# Designing a minibinder against a Corynebacterium transcriptional regulator

The target is a transcriptional regulator from Corynebacterium, or possibly one domain of it.

Target sequence: MSRNHTREKFRKVRIDPGVIDQACTNLGLGDDKLGAKLRRSQTTIRQWRKGDTVPTASDLVRLQFLTGRPYSTMLICEDGGDDTDQVA

Starting minibinder: MKKLKPPETKIDFAFDVLDEIDDILAADPDADSEIRDEALVIFHIVLRAEGLDEQIRAAERLGPKSRAGRIIYRAFKRYKERLQ

Backbone model:
């Protein structure tokens, strides 16, 4: 019973969605074509933007090449992850 | 062996080599996230060398030191073999 309650105070890791926006702008592409360039589905790109999934290290390197941002700046930890409000 | 077109830009080159790295990591049952992260650091170091032959030599100097270094060396070597 208490196991779900131990997730309080965790930090949510997500990509800064500005990284994806910058890649799209630099290439003149939408999410579907950016996904093709990165060998990822459009759904994966959208999930990254929403913070539902986190790009892998290899994905971040590719995004670094497209954006010029160090990948140390691409992931952000937000304190907004205390609430488990993900509804199916 | 499948031949690859030469890359038009340095970014295309980097992505072609990253594809080799990804393939080698996926096939390596012992590669974990730490090995992957180290390999990507080494990849950036090697890319500073000028030209593919110099990058292979740079990776070779790093290869005996770690599994990640050996992965990077293999990726650049396989990529060179597949060009053309």
């Amino acid at each position: 019973m208490s196991r779900n309650h131990t997730r309080e105070k965790f930090r949510k890791v997500r990509i800064d969605p500005g990284v994806i926006d910058q890649a799209c702008t630099n290439l003149g592409l939408g999410d579907d074509k950016l996904g093709a360039k990165l060998r990822r589905s459009q759904t994966t790109i959208r999930q990254w933007r929403k913070g539902d999934t986190v790009p892998t290290a290899s994905d971040l390197v590719r995004l670094q090449f497209l954006t010029g941002r160090p990948y140390s700046t691409m992931l952000i930890c937000e304190d907004g992850g205390d609430d488990t409000d993900q509804v199916a | 062996m499948k031949k690859l077109k030469p890359p038009e830009t340095k970014i295309d080159f980097a992505f072609d080599v990253l594809d080799e790295i990804d393939d080698i990591l996926a096939a390596d049952p012992d590669a974990d996230s730490e090995i992957r992260d180290e390999a990507l650091v080494i990849f950036h170091i090697v890319l500073r060398a000028e030209g593919l032959d110099e990058q292979i030599r740079a990776a070779e100097r790093l290869g005996p030191k770690s599994r990640a270094g050996r992965i990077i060396y293999r990726a650049f070597k396989r990529y060179k073999e597949r060009l053309q």

All structures and outcomes described here are computed predictions, judged at the interface, and none has been measured.

1. L40D leaves predicted binding about where it was. The mutation trades a hydrophobic side chain on the binder's second helix for a short, negative one. The model cannot settle on a docked position for either sequence, so this says little about what position 40 prefers. The starting design remains the baseline.

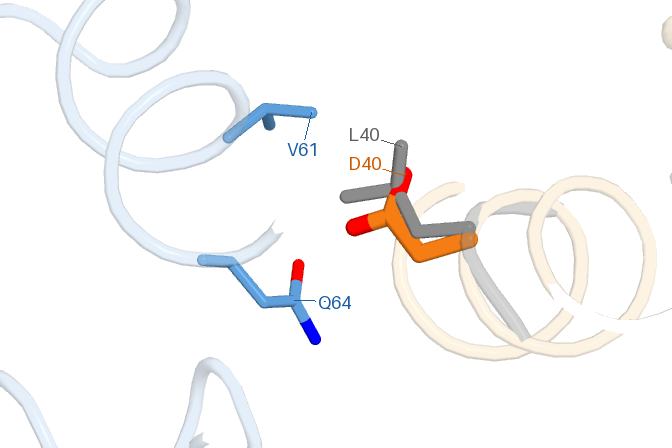
L40D near the target's Val61 and Gln64, with the old side chain in gray, the new one in orange and target residues in blue. Here and below, any dashes link polar atoms that lie close in one sampled model; the text counts only contacts that most of the models share.

2. With D12P and V41T, the binder is less likely to bind, by the model. Proline can disturb the first helix, and threonine adds a hydroxyl to the second, but neither complex is reliably placed and no contacts explain the decline. Both mutations are dropped.

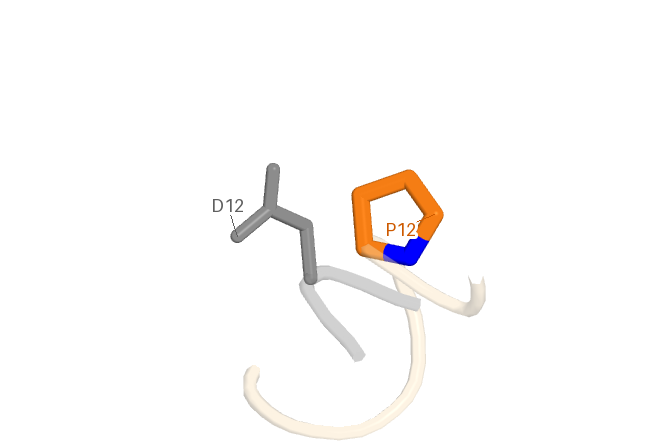
D12P, with no target residue close enough to be drawn.

3. H44Q is predicted to boost binding. Where the histidine version had no dependable placement, the binder now docks, with its Gln44 just brushing the target's Val61 and Gln64. Glutamine is flexible and can both donate and accept hydrogen bonds, which may suit this partly polar spot, although such light contact hardly explains the gain. This variant becomes the baseline.

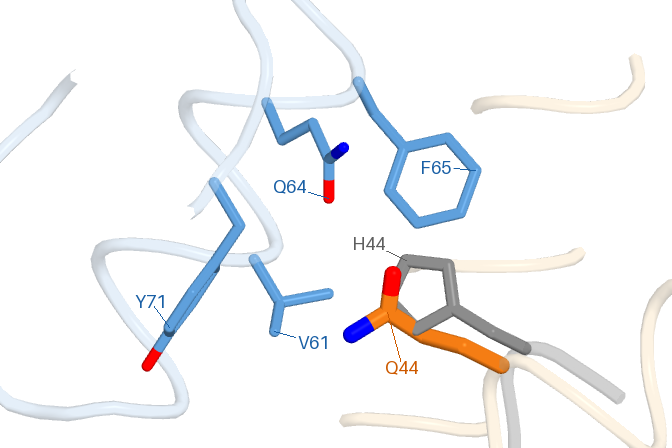
H44Q among the target's Val61, Gln64, Phe65 and Tyr71.

4. Combining L18R and D22L makes predicted affinity fall sharply. In the baseline, the binder's Leu18 lies against the target's Arg62, while its Asp22 forms a salt bridge with that arginine and a hydrogen bond to the target's Ser58. The variant has no reliable docking. Putting a positive charge beside Arg62 while removing its acidic partner is a plausible cause, though the two effects cannot be separated. The baseline stands.

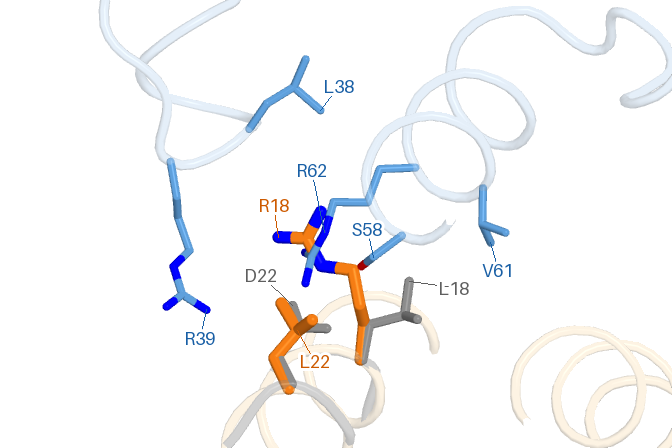
L18R and L22 from D22L, shown with the target's Arg39, Ser58, Val61 and Arg62.

5. The modelled interaction gets stronger with R36E and D37L. The binder's Arg36 had no consistent partner, whereas Glu36 grazes the target's Ala57 and Ser58. Binder Leu37 touches Ala57 as lightly as the aspartate did, and elsewhere binder Gln44 gains a hydrogen bond to the target's Tyr71. An acid may be more welcome near this arginine-bearing face, and leucine is a natural neighbour for alanine. Both mutations are carried forward.

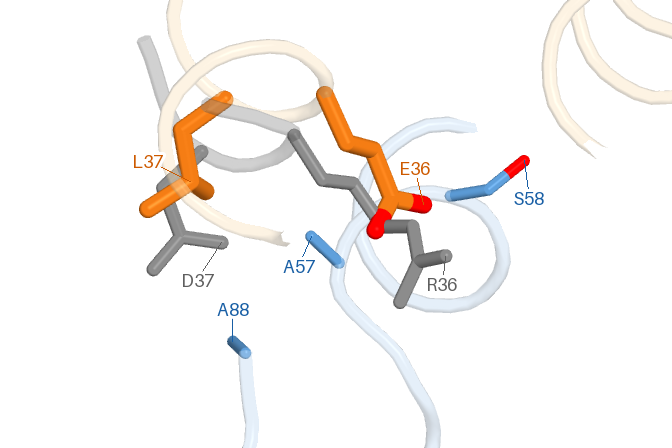
R36E and D37L beside the target's Ala57 and Ser58.

6. D19E and L47H together are predicted to diminish binding greatly. The binder's Asp19 formed salt bridges with the target's Arg39 and Arg62, but the longer glutamate keeps only Arg39. Binder His47 still meets the target's Phe65, though with a more polar surface than leucine offered. Either the lost bridge or a poorer hydrophobic match could be responsible, and neither mutation is kept.

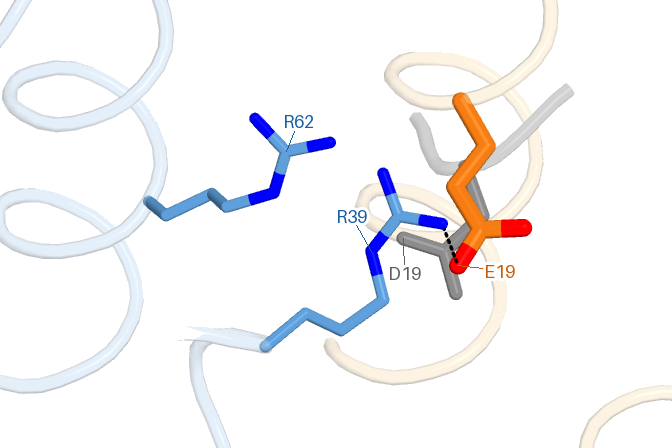
D19E with the target's Arg39 and Arg62.

7. Predicted affinity falls with L18I and E36A. Binder Ile18 retains leucine's contacts with the target's Val61 and Arg62 and adds Ser58, while Ala36 loses the glutamate's light hold on Ala57 and Ser58. Elsewhere, the binder's Asp16 gains a salt bridge to Arg39 and its Phe43 settles against Val61, but its Phe15 leaves the target's Lys37 and its Asp22 no longer bridges to Arg62. The losses apparently outweigh the gains, so the baseline is unchanged.

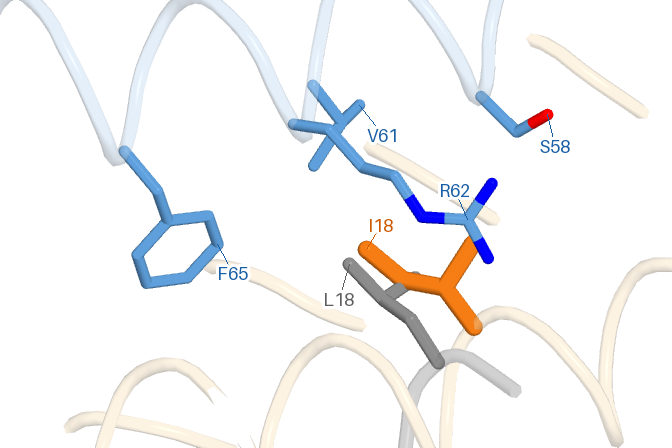
L18I against the target's Ser58, Val61, Arg62 and Phe65.

8. A variant carrying F15S and F43P is much less likely to bind, by the model. The binder's Phe15 was nestled among the target's Lys37, Arg62, Phe65 and Leu66; serine offers only a hydrogen bond to Lys37. Binder Pro43 gives up a faint contact with Phe65, and the binder docks differently. Removing a large hydrophobic anchor probably hurts, as may a proline within the second helix. The variant is discarded.

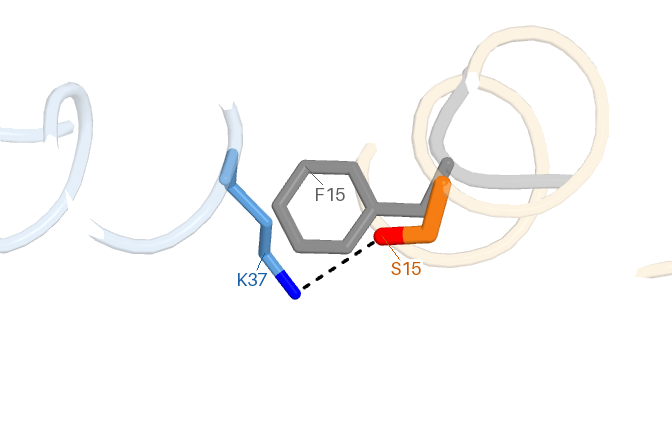
F15S next to the target's Lys37.

9. F15D with D53E makes the modelled interaction far weaker. The model can no longer place the binder with confidence. Binder Asp53, on the third helix, had no stable target contact and keeps its charge as glutamate, so suspicion falls on position 15. Even with the target's Lys37 and Arg62 nearby, a carboxylate seems a poor replacement for a hydrophobic group against Phe65 and Leu66. Both are set aside.

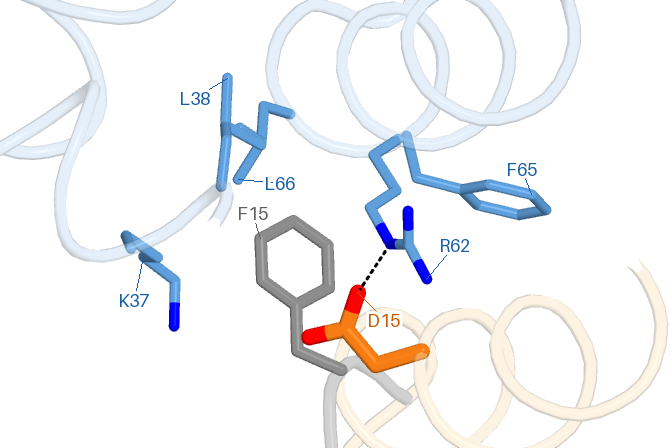
F15D amid the target's Lys37, Leu38, Arg62, Phe65 and Leu66.

10. On its own, L18W is predicted to diminish binding severely. The binder's Leu18 fitted against the target's Val61 and Arg62, and with tryptophan no convincing complex emerges. Hydrophobic character alone is evidently not enough here, and the double ring may be too bulky for the available space. The baseline keeps its leucine.

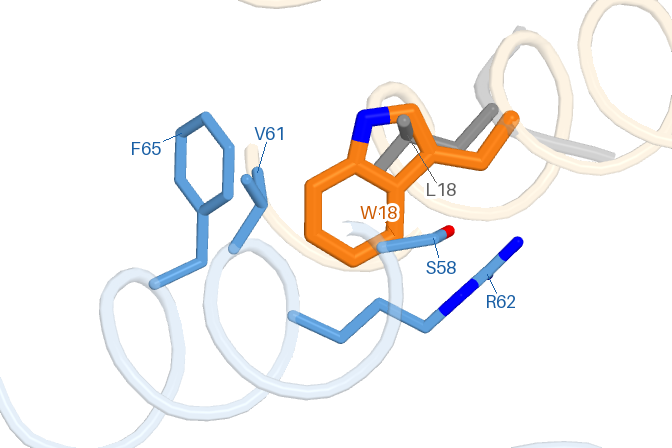
L18W with the target's Ser58, Val61, Arg62 and Phe65.

11. When L18E, L40A and F43M are introduced together, predicted affinity falls steeply. Previously, binder Leu18 covered the target's Val61 and Arg62, Leu40 rested on Ala57, Ser58 and Val61, and Phe43 just reached Phe65. Now the docking is uncertain. Charging one leucine site and shrinking the other probably strips much of the nonpolar cover from Val61, although no single mutation can be blamed. None is retained.

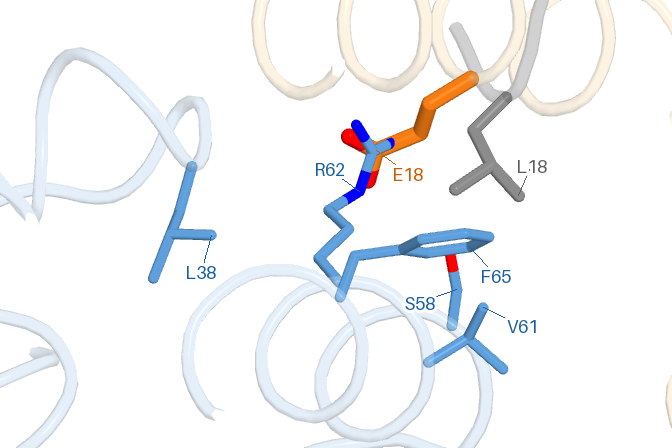
L18E near the target's Leu38, Ser58, Val61, Arg62 and Phe65.

12. A14Y and L62Y make the binder more likely to bind, by the model. Binder Tyr14 contacts the target's Phe65 as alanine did, but offers it a broad aromatic surface. The binder's Leu18 now reaches Phe65 too, while its Gln44 loses the hydrogen bond to Tyr71. Binder position 62 has no steady target contact before or after, making Tyr14 the likelier contributor, though it is not tested alone. Both enter the baseline.

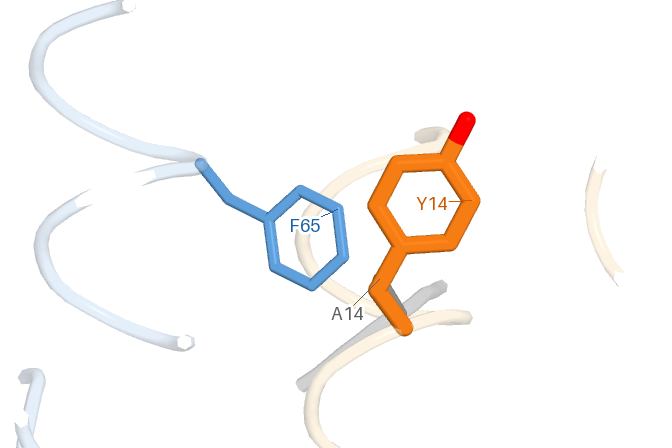
A14Y beside the target's Phe65.

13. With F15L, L18F, I45E and G63A, predicted affinity rises. The binder shifts on the target. Its Leu15 keeps Lys37 and Leu66 and picks up Leu27, giving up phenylalanine's contacts with Leu38, Arg62 and Phe65. Its Phe18 lies against Arg62 and Phe65 but leaves Val61. Binder Ile11 now meets the target's Asn26 and Leu27, and binder Asp22 bridges to Arg39, at the cost of the binder-to-target links from Asp12 to Lys37, Asp19 to Arg62 and Asp22 to Ser58. Neither binder position 45 nor 63 engages the target. Moving the aromatic ring one helical turn may give a better fit, but the gain belongs to the whole set, which becomes the baseline.

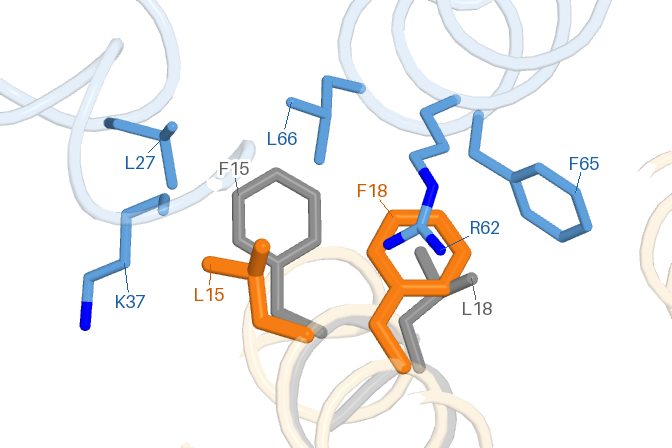
F15L and L18F with the target's Leu27, Lys37, Arg62, Phe65 and Leu66.

14. The trio K10P, I24L and I72A is predicted to boost binding. None of these binder positions holds a steady contact with the target, before or after, so the contacts do not explain the result. An indirect effect on the binder's fold is possible, since proline can suit the start of a helix and leucine and alanine favor helices more than isoleucine does. All three are kept.

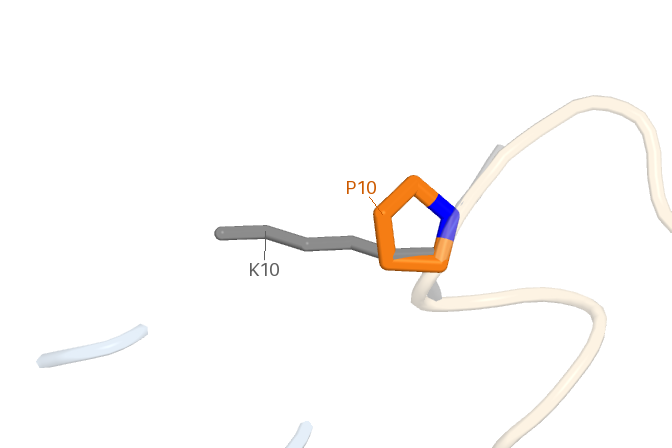
K10P, with no target residue near enough to appear.

15. The modelled interaction gets much weaker with Y14A, F18L and I35T. Binder Ala14 still touches the target's Phe65, and Leu18 contacts Val61, Arg62 and Phe65, with a backbone hydrogen bond to Arg62. Binder position 35 remains out of contact. The binder's Asp12 regains its bridge to Lys37, Leu15 reaches Arg62 and Asp19 leans on Arg39, but Ile11 loses the target's Asn26, Leu27 and Leu66. Ala14 and Leu18 served in earlier baselines alongside Phe15, so the trouble may be that none of these three positions now carries a ring. The baseline holds.

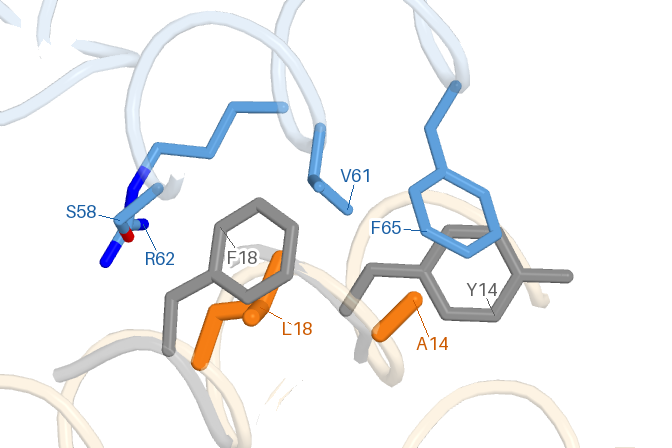
F18L and Y14A with the target's Ser58, Val61, Arg62 and Phe65.

16. D19E, E36L and L37M bring a large fall in predicted affinity. In the baseline, binder Asp19 pairs with the target's Arg39, and Glu36 sits against Ser58 while bridging to Arg62. Binder Leu37 rests on Ala57 and makes a backbone hydrogen bond to Ser58. The variant cannot be docked with confidence. Leucine at 36 cannot supply the salt bridge, a likely cost, and D19E again appears in a poor variant without being isolated. All are dropped.

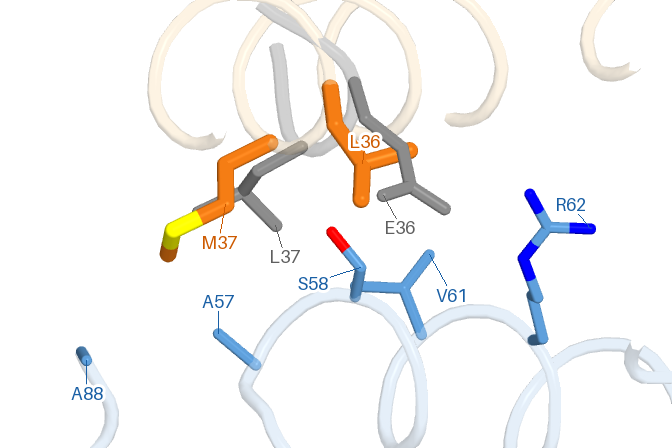
L37M and E36L near the target's Ala57, Ser58, Val61 and Arg62.

17. With F18L, L37E, Q44K and L47D, the binder is far less likely to bind, by the model. The baseline's Gln44 hydrogen-bonds to the target's Gln64 and Tyr71 and lies against Phe65 and Tyr71. Binder Phe18 and Leu47 also flank Phe65, and Leu37 covers Ala57. No trustworthy complex survives the changes. Placing charges against these largely nonpolar surfaces is probably costly, and lysine cannot accept a hydrogen bond as glutamine can, but the individual effects are unknown. The variant is not adopted.

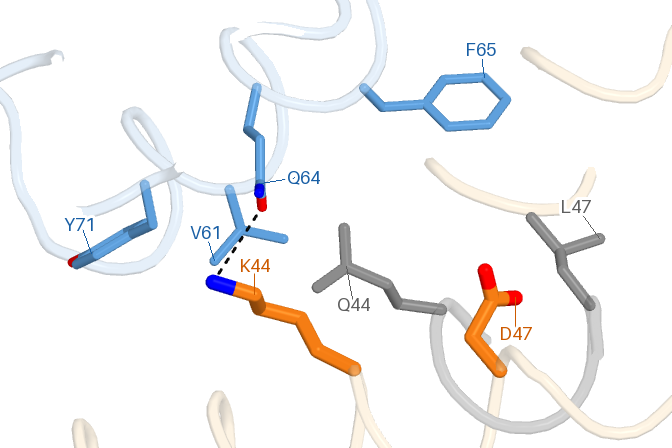
Q44K and L47D with the target's Val61, Gln64, Phe65 and Tyr71.

18. Y14Q alone is predicted to diminish binding drastically. The binder's Tyr14 lay against the target's Phe65, and with glutamine the model finds no dependable docking. Since alanine still allowed a complex in other backgrounds, lost size may be only part of the explanation, with a polar amide also making a poor partner for Phe65. Tyrosine stays.

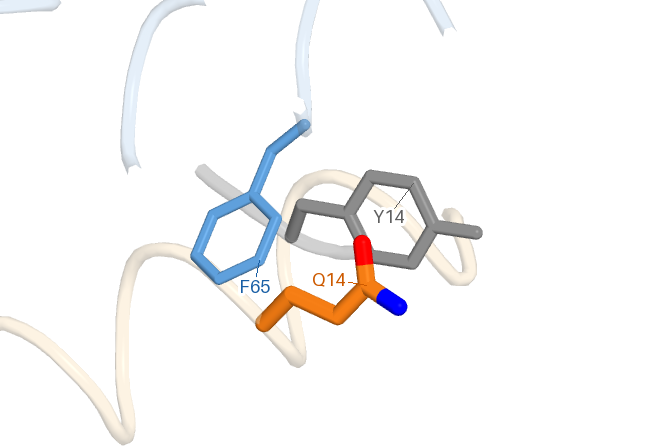
Y14Q next to the target's Phe65.

The best design overall is variant 14, which has a confidently modelled interface and is predicted to bind far better than the start. It carries K10P, A14Y, F15L, L18F, I24L, R36E, D37L, H44Q, I45E, L62Y, G63A and I72A.

Final minibinder: MKKLKPPETPIDFYLDVFDEIDDLLAADPDADSEIELEALVIFQEVLRAEGLDEQIRAAERYAPKSRAGRIAYRAFKRYKERLQ

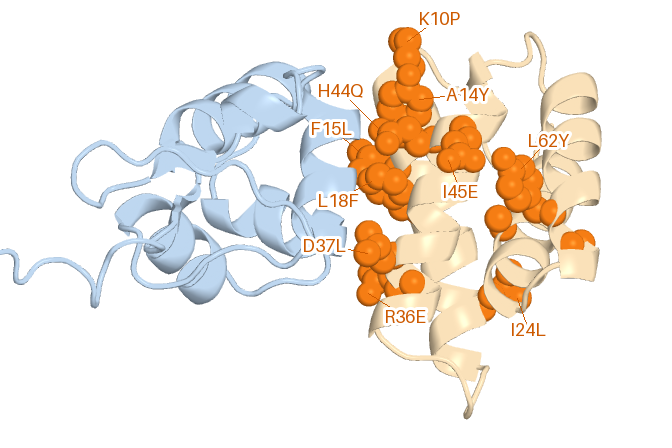
The whole final complex, with the target in pale blue, the binder in pale orange and side chains that differ from the start as orange spheres.

The predictions favor a binder whose first two helices surround the target's Phe65 with hydrophobic side chains: Tyr14, Phe18, Phe43 and Leu47, with the tyrosine directly supported by a single mutation. Binder Ile11 and Leu15 extend this surface toward the target's Leu27 and Leu66, while Leu37 and Leu40 cover Ala57 and Val61. At binder position 44, glutamine is favored over histidine and hydrogen-bonds to the target's Gln64 and Tyr71. Acidic side chains suit the target's arginines, with binder Asp19, Asp22 and Asp23 engaging Arg39, and Asp22 and Glu36 engaging Arg62.

The predictions argue most directly against glutamine at binder position 14 and tryptophan at 18. From combined mutations, they also discourage polar or charged residues at 15, 18 and 47, removing the acids at 22 and 36, lengthening Asp19, and placing proline within the second helix.